# Reading the interface of a minibinder for a HicB-like antitoxin

The starting design is a helical minibinder of 82 residues, set against a bacterial HicB-like antitoxin domain-containing protein.

Target sequence: MRYPIAIEPGDATHAFGVVIPDLPGCFSAGDTLDEAIDNAREAAELWLATVIEDGGSAPPARSFAEHHVNPEFFGWIWAVISIDPATLTTKNVNQCARFLGTS

Starting binder: MTKFESKIKELKQQISSMMKFIKAEEVGKELTEHVSSMVKQGYSFDEILDINVALTMPVLKAAGYPSAMTELEKLKEFLKNN

Here is the predicted structure of the unmutated complex.
């Protein structure tokens, strides 16, 4: 499954920030654009796994055309992440351990 | 993993990500340790969520990043309703 992601560019005061509009409250960050995209995929996997653990289902992704007119995201970078549904039932524990690893 | 444990992991991960975003990883460590401390003390998920969002929101506001504040508010509502 695929979700559009909106990326706020980083500068001297903050990292790259990522919002996933179809996954409310799913936020991630990275020191580079590539790191931010990788972290967004991992954050989405945990967010989706939390929903599935609670007995829900993955929200449908709306199109980029529907999202890009939102003035909140004007000037932001857009990308798309891919989530393999098979990973949502088996990866939950390992993703948390990596996120909390030493810097 | 239990529903409680999954929600705690989600909350801690999101706090940590938001603190990384504003380059405040040490504050992120303190906030996530506070979540873990409340778990050990036997607080309910709703108490943990409400208190730790209330502790995190002023840090984001002082940093001036409304996108992260908006997503934290959405996370609170999402985890409270699930």
């Amino acid at each position: 499954m695929r979700y559009p992601i909106a990326i706020e560019p980083g500068d001297a005061t903050h990292a790259f920030g990522v919002v996933i509009p179809d996954l409310p409250g799913c936020f991630s960050a990275g020191d580079t654009l590539d790191e931010a995209i990788d972290n967004a995929r991992e954050a989405a996997e945990l967010w989706l796994a939390t929903v599935i653990e609670d007995g829900g289902s993955a929200p449908p992704a709306r199109s980029f055309a529907e999202h890009h007119v939102n003035p909140e995201f004007f000037g932001w970078i857009w990308a798309v992440i891919s989530i393999d549904p098979a990973t949502l039932t088996t990866k939950n524990v390992n993703q948390c351990a990596r996120f909390l690893g030493t810097s | 993993m239990t529903k409680f444990e999954s929600k705690i992991k989600e909350l801690k991960q999101q706090i940590s990500s938001m603190m990384k975003f504003i380059k405040a990883e040490e504050v992120g460590k303190e906030l996530t340790e506070h979540v873990s401390s409340m778990v050990k003390q036997g607080y309910s998920f709703d108490e943990i969520l409400d208190i730790n969002v209330a502790l995190t929101m002023p840090v984001l506001k002082a940093a001036g990043y409304p996108s992260a504040m908006t997503e934290l508010e959405k996370l609170k509502e999402f985890l409270k309703n699930n």

Binder helices 1 and 4 form most of the interface. Early in helix 1, E10 and Q13 face the target helix carrying L46 and W47. Further along, binder Q14, S17, M18 and F21 gather around target F27, which lies in a strand, while binder K20 forms salt bridges with target D31 and E35. Helix 4 crosses the target's P24 and G25 loop and brings binder F78 up to target W47.

All structures here are computed, as are the binding outcomes drawn from them; nothing is measured. Each design modifies the current lead, meaning the best design so far, and every mutation is in the binder.

## Design 1: S6→R and S17→A

Taken together, these helix 1 mutations appear to favor predicted binding strongly. S6 only grazes the target, whereas R6 lies along target L46, A49 and E53 and forms a salt bridge with E53. A17 keeps serine's contacts with target F27 and S28, and binder E10 trades target W47 for L46 and a hydrogen bond to T50. The new charge pair is a plausible contributor, though the two mutations cannot be separated. This design becomes the current lead.

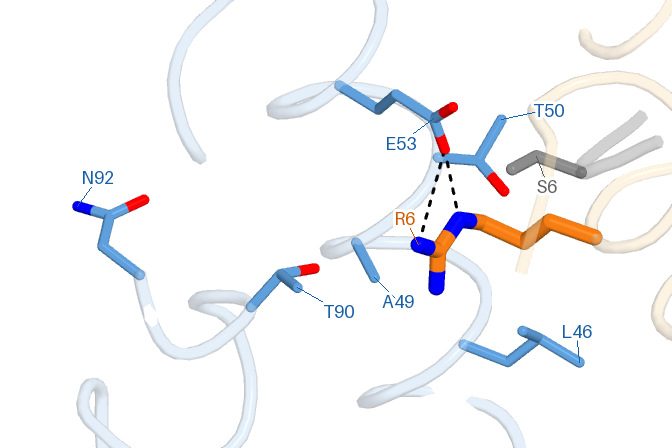
S6→R beside target L46, A49, T50 and E53, with the old side chain gray, the new one orange and target residues blue. Here and below, any dashes link polar atoms that lie close in one sampled model; only those that persist from model to model count as bonds in the text.

## Design 2: L75→Y

For this variant, the predicted strength of binding shrinks sharply. In helix 4, tyrosine rests on target G25 as leucine does, but binder S67 and A68 lose target W76 and F27, respectively. The larger ring may unseat the helix, at a cost that a new hydrogen bond from binder Q14 does not repay. L75 stays.

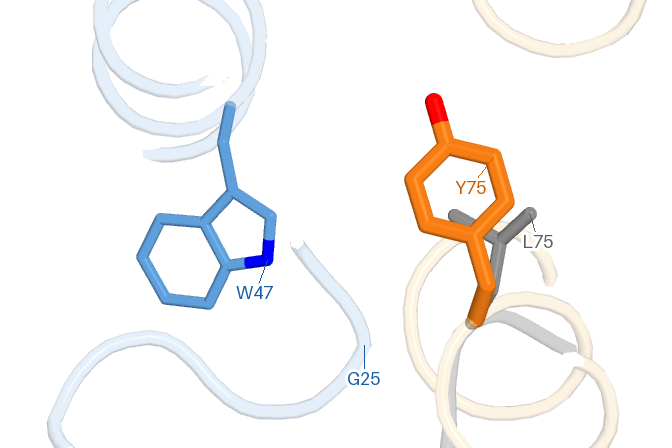
L75→Y with target G25 and W47.

## Design 3: M1→P and E10→L

The computed verdict on this pair is beneficial. Position 1 has no steady target contact with either residue. L10 gives up glutamate's hydrogen bond to target T50 but touches both L46 and W47, while binder Q13 settles against target A43 and L46. Leucine probably suits this hydrophobic patch better than a carboxylate, which is costly to take out of water, although proline's share is unknown. Both mutations join the current lead.

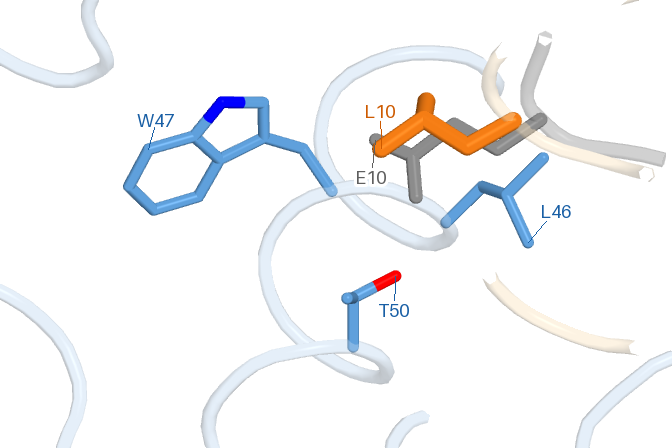
E10→L with target L46, W47 and T50.

## Design 4: L10→R and F78→L

Following these mutations, the target is expected to be bound far worse than by the current lead. R10 touches target L46 and T50 but loses W47. In helix 4, L78 retains target W47 without phenylalanine's reach to T50 and V51, and binder K3 loses its salt bridge to target D54. Both mutations thin the nonpolar cover on the same target helix, so either could be responsible. Neither is kept.

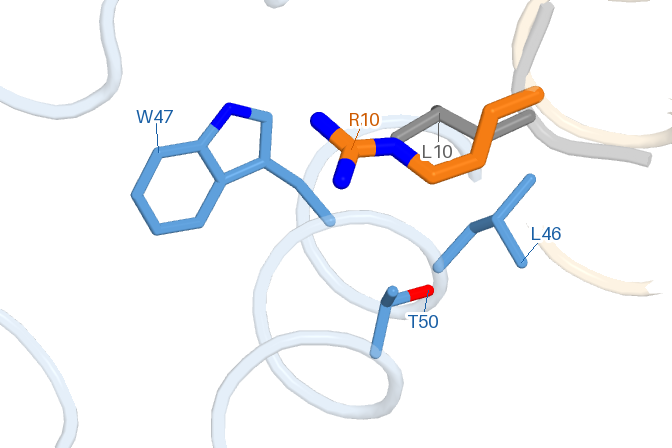
L10→R with target L46, W47 and T50.

## Design 5: F21→Q and T70→N

Looking at this pair, the predicted binding verdict is neutral. Q21, near the end of helix 1, sheds some of the ring's packing but keeps the backbone hydrogen bond with target A15 and adds a hydrogen bond to target E8, perhaps an even trade. Position 70 in helix 4 only brushes target E72 either way. The current lead stands.

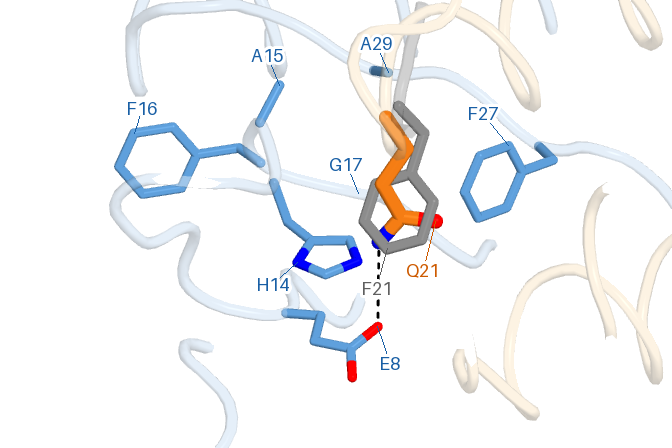
F21→Q among target E8, H14, A15, F16, G17 and F27.

## Design 6: A17→G

From what the model says, this mutation likely has no effect on binding. Removing the methyl group loosens contact with target F27 and S28, while binder R6 picks up target A49 and T50. Alanine's packing therefore seems dispensable, but with nothing gained, A17 stays.

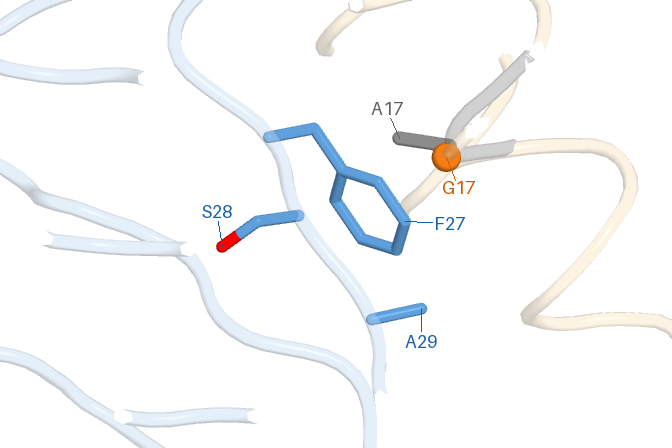
A17→G beside target F27, S28 and A29.

## Design 7: K9→R and Y65→F

Taken as a pair, these mutations appear binding-neutral in the prediction. R9 in helix 1 leans on target L46 just as lysine does. In the loop before helix 4, F65 still meets target H14 but lacks the hydroxyl for a hydrogen bond to target T13, suggesting that this bond is worth little. Neither mutation is adopted.

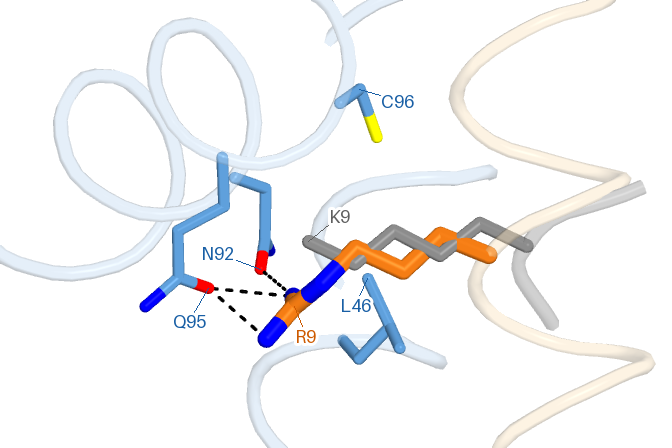
K9→R with target L46, N92, Q95 and C96.

## Design 8: Q14→K and A62→K

For this variant, modelled binding strength falls steeply. K14 remains against target C26 and F27 but loses glutamine's hydrogen bond to the F27 backbone. Position 62, in helix 3, makes no lasting target contact, so suspicion falls on position 14: an amide can both donate and accept hydrogen bonds along a strand, whereas lysine only donates and brings a charge. The pair is dropped.

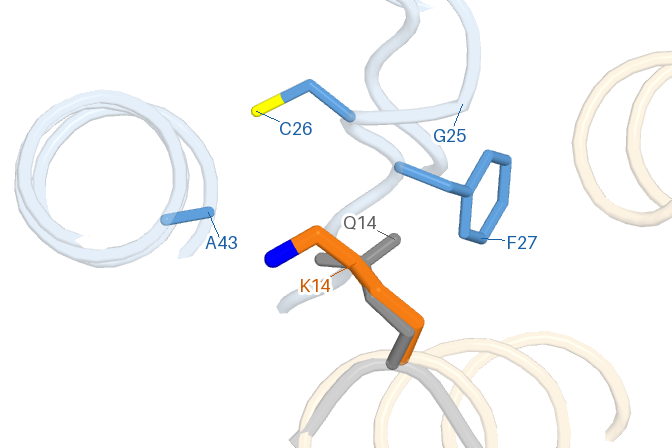
Q14→K with target G25, C26, F27 and A43.

## Design 9: L10→W

The computed verdict here is strongly detrimental. Tryptophan keeps target L46 and W47 and extends to C26 and A43, while binder Q13 loses its own contact with A43. The bulky ring may crowd a space that leucine already fills, a reminder that touching more residues need not mean a better fit. L10 stays.

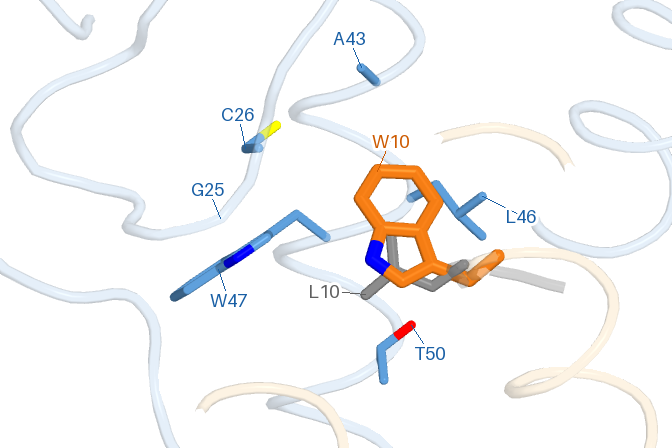
L10→W among target C26, A43, L46 and W47.

## Design 10: K74→T and L75→R

With these helix 4 mutations, the target is predicted to be held far more weakly than by the current lead. T74 still meets target P24, but R75 scarcely reaches G25, and binder E71 loses its hydrogen bond to the G25 backbone. Read alongside L75→Y, this suggests that leucine helps seat the helix on the target loop, though T74 may also cost something. Neither is kept.

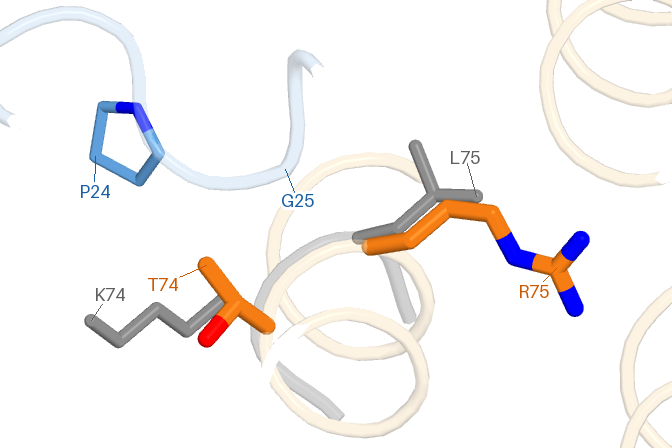
K74→T and L75→R beside target P24 and G25.

## Design 11: F21→N and F78→M

For these two mutations, the modelled verdict on binding is neutral. N21 loses much of the ring's packing but retains target F27 and adds a further hydrogen bond to the target A15 backbone. M78 holds target W47 and releases T50 and V51, while binder L10 picks up T50. These gains may offset the missing rings. The current lead is unchanged.

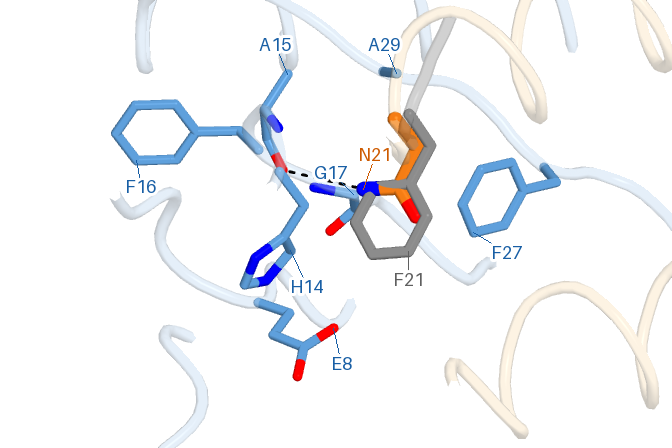
F21→N among target H14, A15, F16, G17 and F27.

## Design 12: Q14→F and F21→Q

According to the model, this pair likely diminishes binding. F14 finds target G25, A43 and W47 but leaves F27, forfeiting the hydrogen bond to its backbone. Q21 again bonds to target E8. Because F21→Q is tolerated in design 5, position 14 is the likelier cause, with new packing apparently unable to replace glutamine's hold on the strand. Both are set aside.

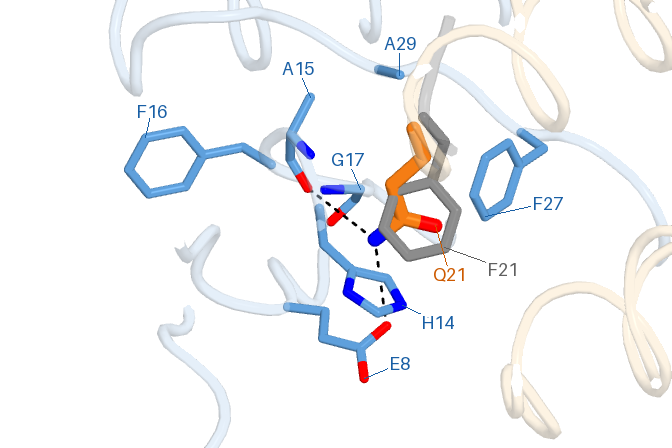
F21→Q with target E8, A15, F16, G17 and F27.

## Design 13: F21→I and I22→T

Together, these mutations appear to disfavor predicted binding strongly. I21 keeps the backbone hydrogen bond with target A15 but loses packing against H14, A15 and F16. Position 22 only skims target T13 and H14 in either form. Unlike glutamine or asparagine, isoleucine offers no side-chain hydrogen bond in exchange for the ring, which may matter; threonine could also disturb the end of helix 1. Neither is carried forward.

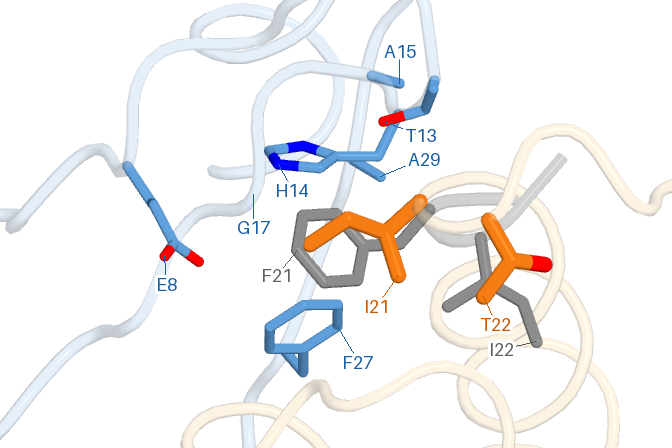
F21→I and I22→T with target T13, H14, A15, G17 and F27.

## Design 14: M18→F

For this variant, the predicted strength of binding persists. Methionine and phenylalanine both rest against target F27 from helix 1, and the ring finds no additional partner. Either hydrophobic side chain seems adequate, and M18 stays.

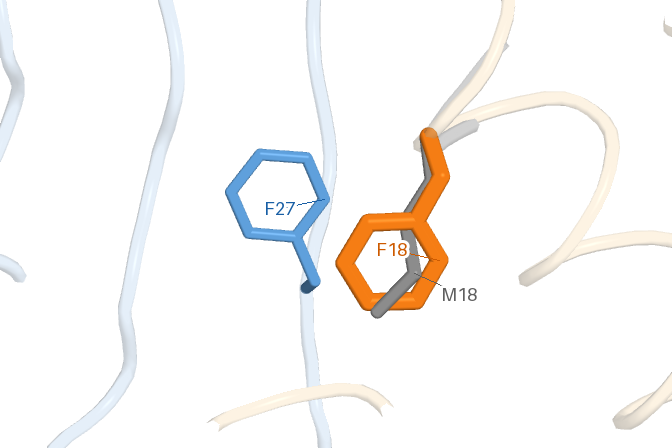
M18→F beside target F27.

## Design 15: Q13→W and Q14→R

The prediction rates this pair as strongly detrimental. W13 spreads onto target S28, E42, C96 and F99, while R14 hydrogen-bonds to the backbone of target G25 and A43 in place of F27. Meanwhile, binder L10 loses target W47 and binder A17 loses target F27. The two larger side chains seem to gain their contacts at the expense of more useful ones. Both are dropped.

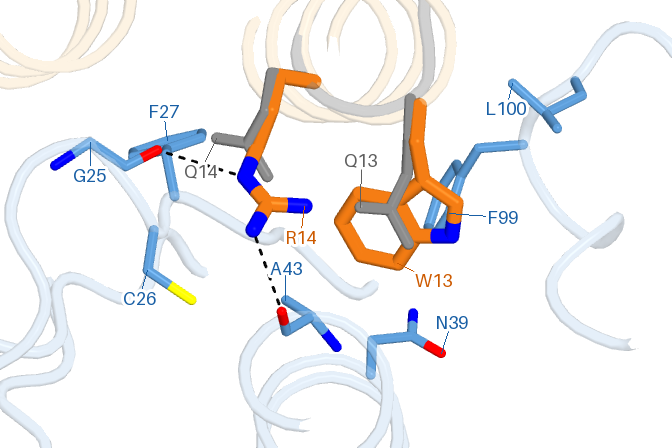
Q13→W and Q14→R among target G25, C26, F27, A43 and F99.

## Design 16: K20→R and K74→W

After these mutations, the target is expected to be bound about as well as by the current lead. R20 preserves the salt bridges with target D31 and E35 while losing contact with A29 and G30, so charge may count for more than shape here. W74 sits on target P24 as lysine does, with no new partner for its bulk. Both lysines stay.

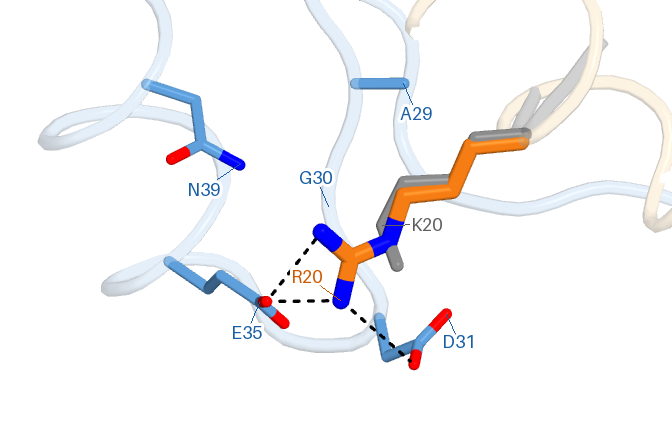
K20→R with target A29, G30, D31 and E35.

## Design 17: Y65→A

Looking at this loop mutation, the predicted binding verdict is favorable. Alanine gives up the hydrogen bond to target T13 and most contact with H14, but the backbone of binder A63 and G64 now hydrogen-bonds to target H14. Removing the ring probably lets the main chain approach, which would also explain why phenylalanine brings no such gain. A65 joins the current lead.

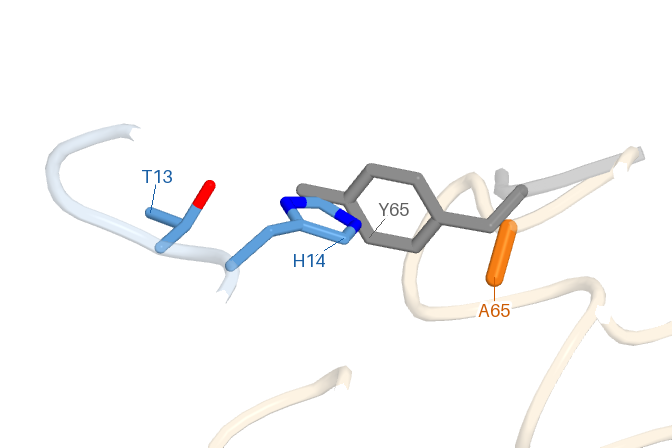
Y65→A beside target T13 and H14.

## Design 18: E73→P

The model suggests that this mutation likely leaves binding unchanged. Position 73 lies in helix 4 and has no consistent target contact as either residue. Proline usually strains a helix, so a neutral binding prediction is no assurance about folding stability. E73 stays.

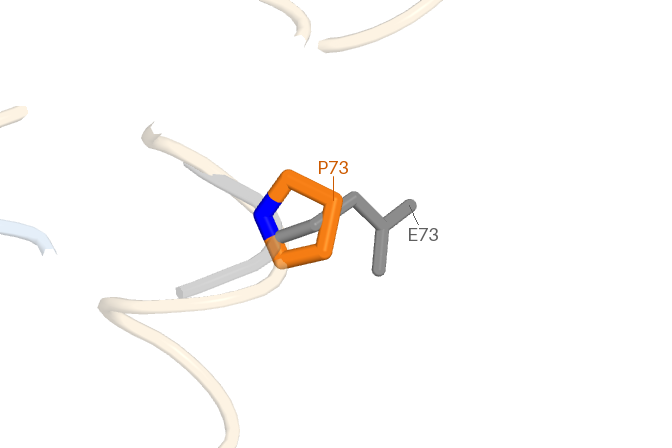
E73→P, with no target residue near enough to be drawn.

## Design 19: K9→A and S36→D

Taken together, these mutations appear neutral for predicted binding. A9 keeps target L46 and adds C96 and L100, while binder R6 loses its salt bridge to target E53; the changes may cancel. Position 36, in helix 2, stays out of the interface. Neither mutation is kept.

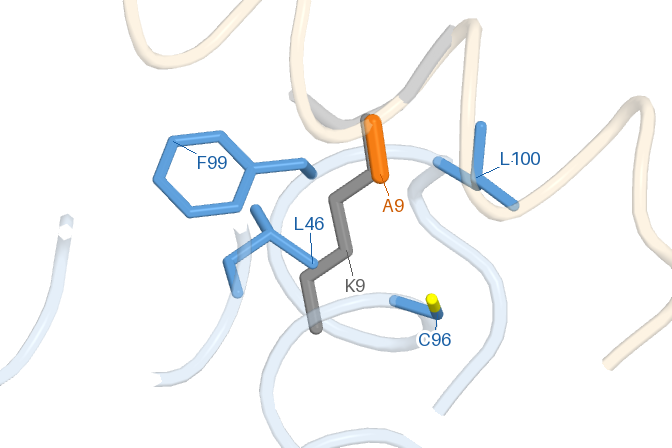
K9→A with target L46, C96, F99 and L100.

## The final design

Design 17 is the best overall, carrying M1→P, S6→R, E10→L, S17→A and Y65→A. It is predicted to bind far better than the start, and its interface is modelled with confidence.

Final binder: PTKFERKIKLLKQQISAMMKFIKAEEVGKELTEHVSSMVKQGYSFDEILDINVALTMPVLKAAGAPSAMTELEKLKEFLKNN

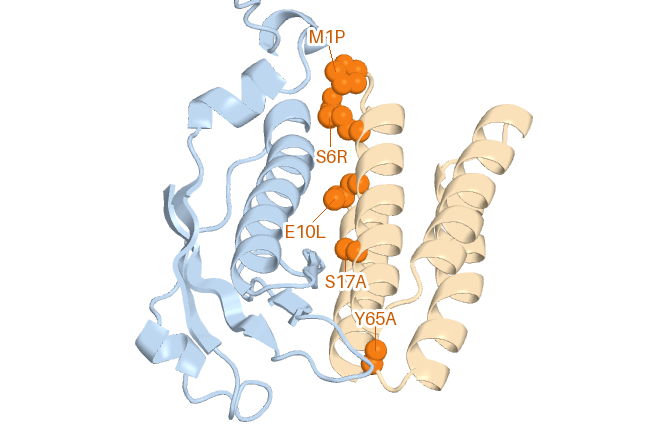
The whole final complex, with the target pale blue, the binder pale orange and side chains that differ from the start as orange spheres.

## What this target wants from a binder

The predictions favor a medium-sized hydrophobic side chain, leucine, at binder position 10 against target L46 and W47. They also favor glutamine at position 14, hydrogen-bonded to the target F27 backbone, and leucine at position 75 against target G25. Around this core, the favored design matches acidic target residues with positive charges: binder K3 with target D54, R6 with E53, and K20 with D31 and E35. A small residue at binder position 65 appears to let the neighboring backbone reach target H14.

Other binder positions allow more choice. Position 21 accepts phenylalanine or a hydrogen-bonding amide, positions 18 and 78 accept methionine or phenylalanine, and position 17 accepts alanine or glycine, although several of these readings come from paired mutations.

The predictions most directly disfavor tryptophan at binder position 10 and tyrosine at 75. Paired mutations also argue against charge at either site, against replacing Q14, and against combining I21 with T22. Extra bulk that reaches more of the target earns no predicted benefit when the central contacts are lost in exchange.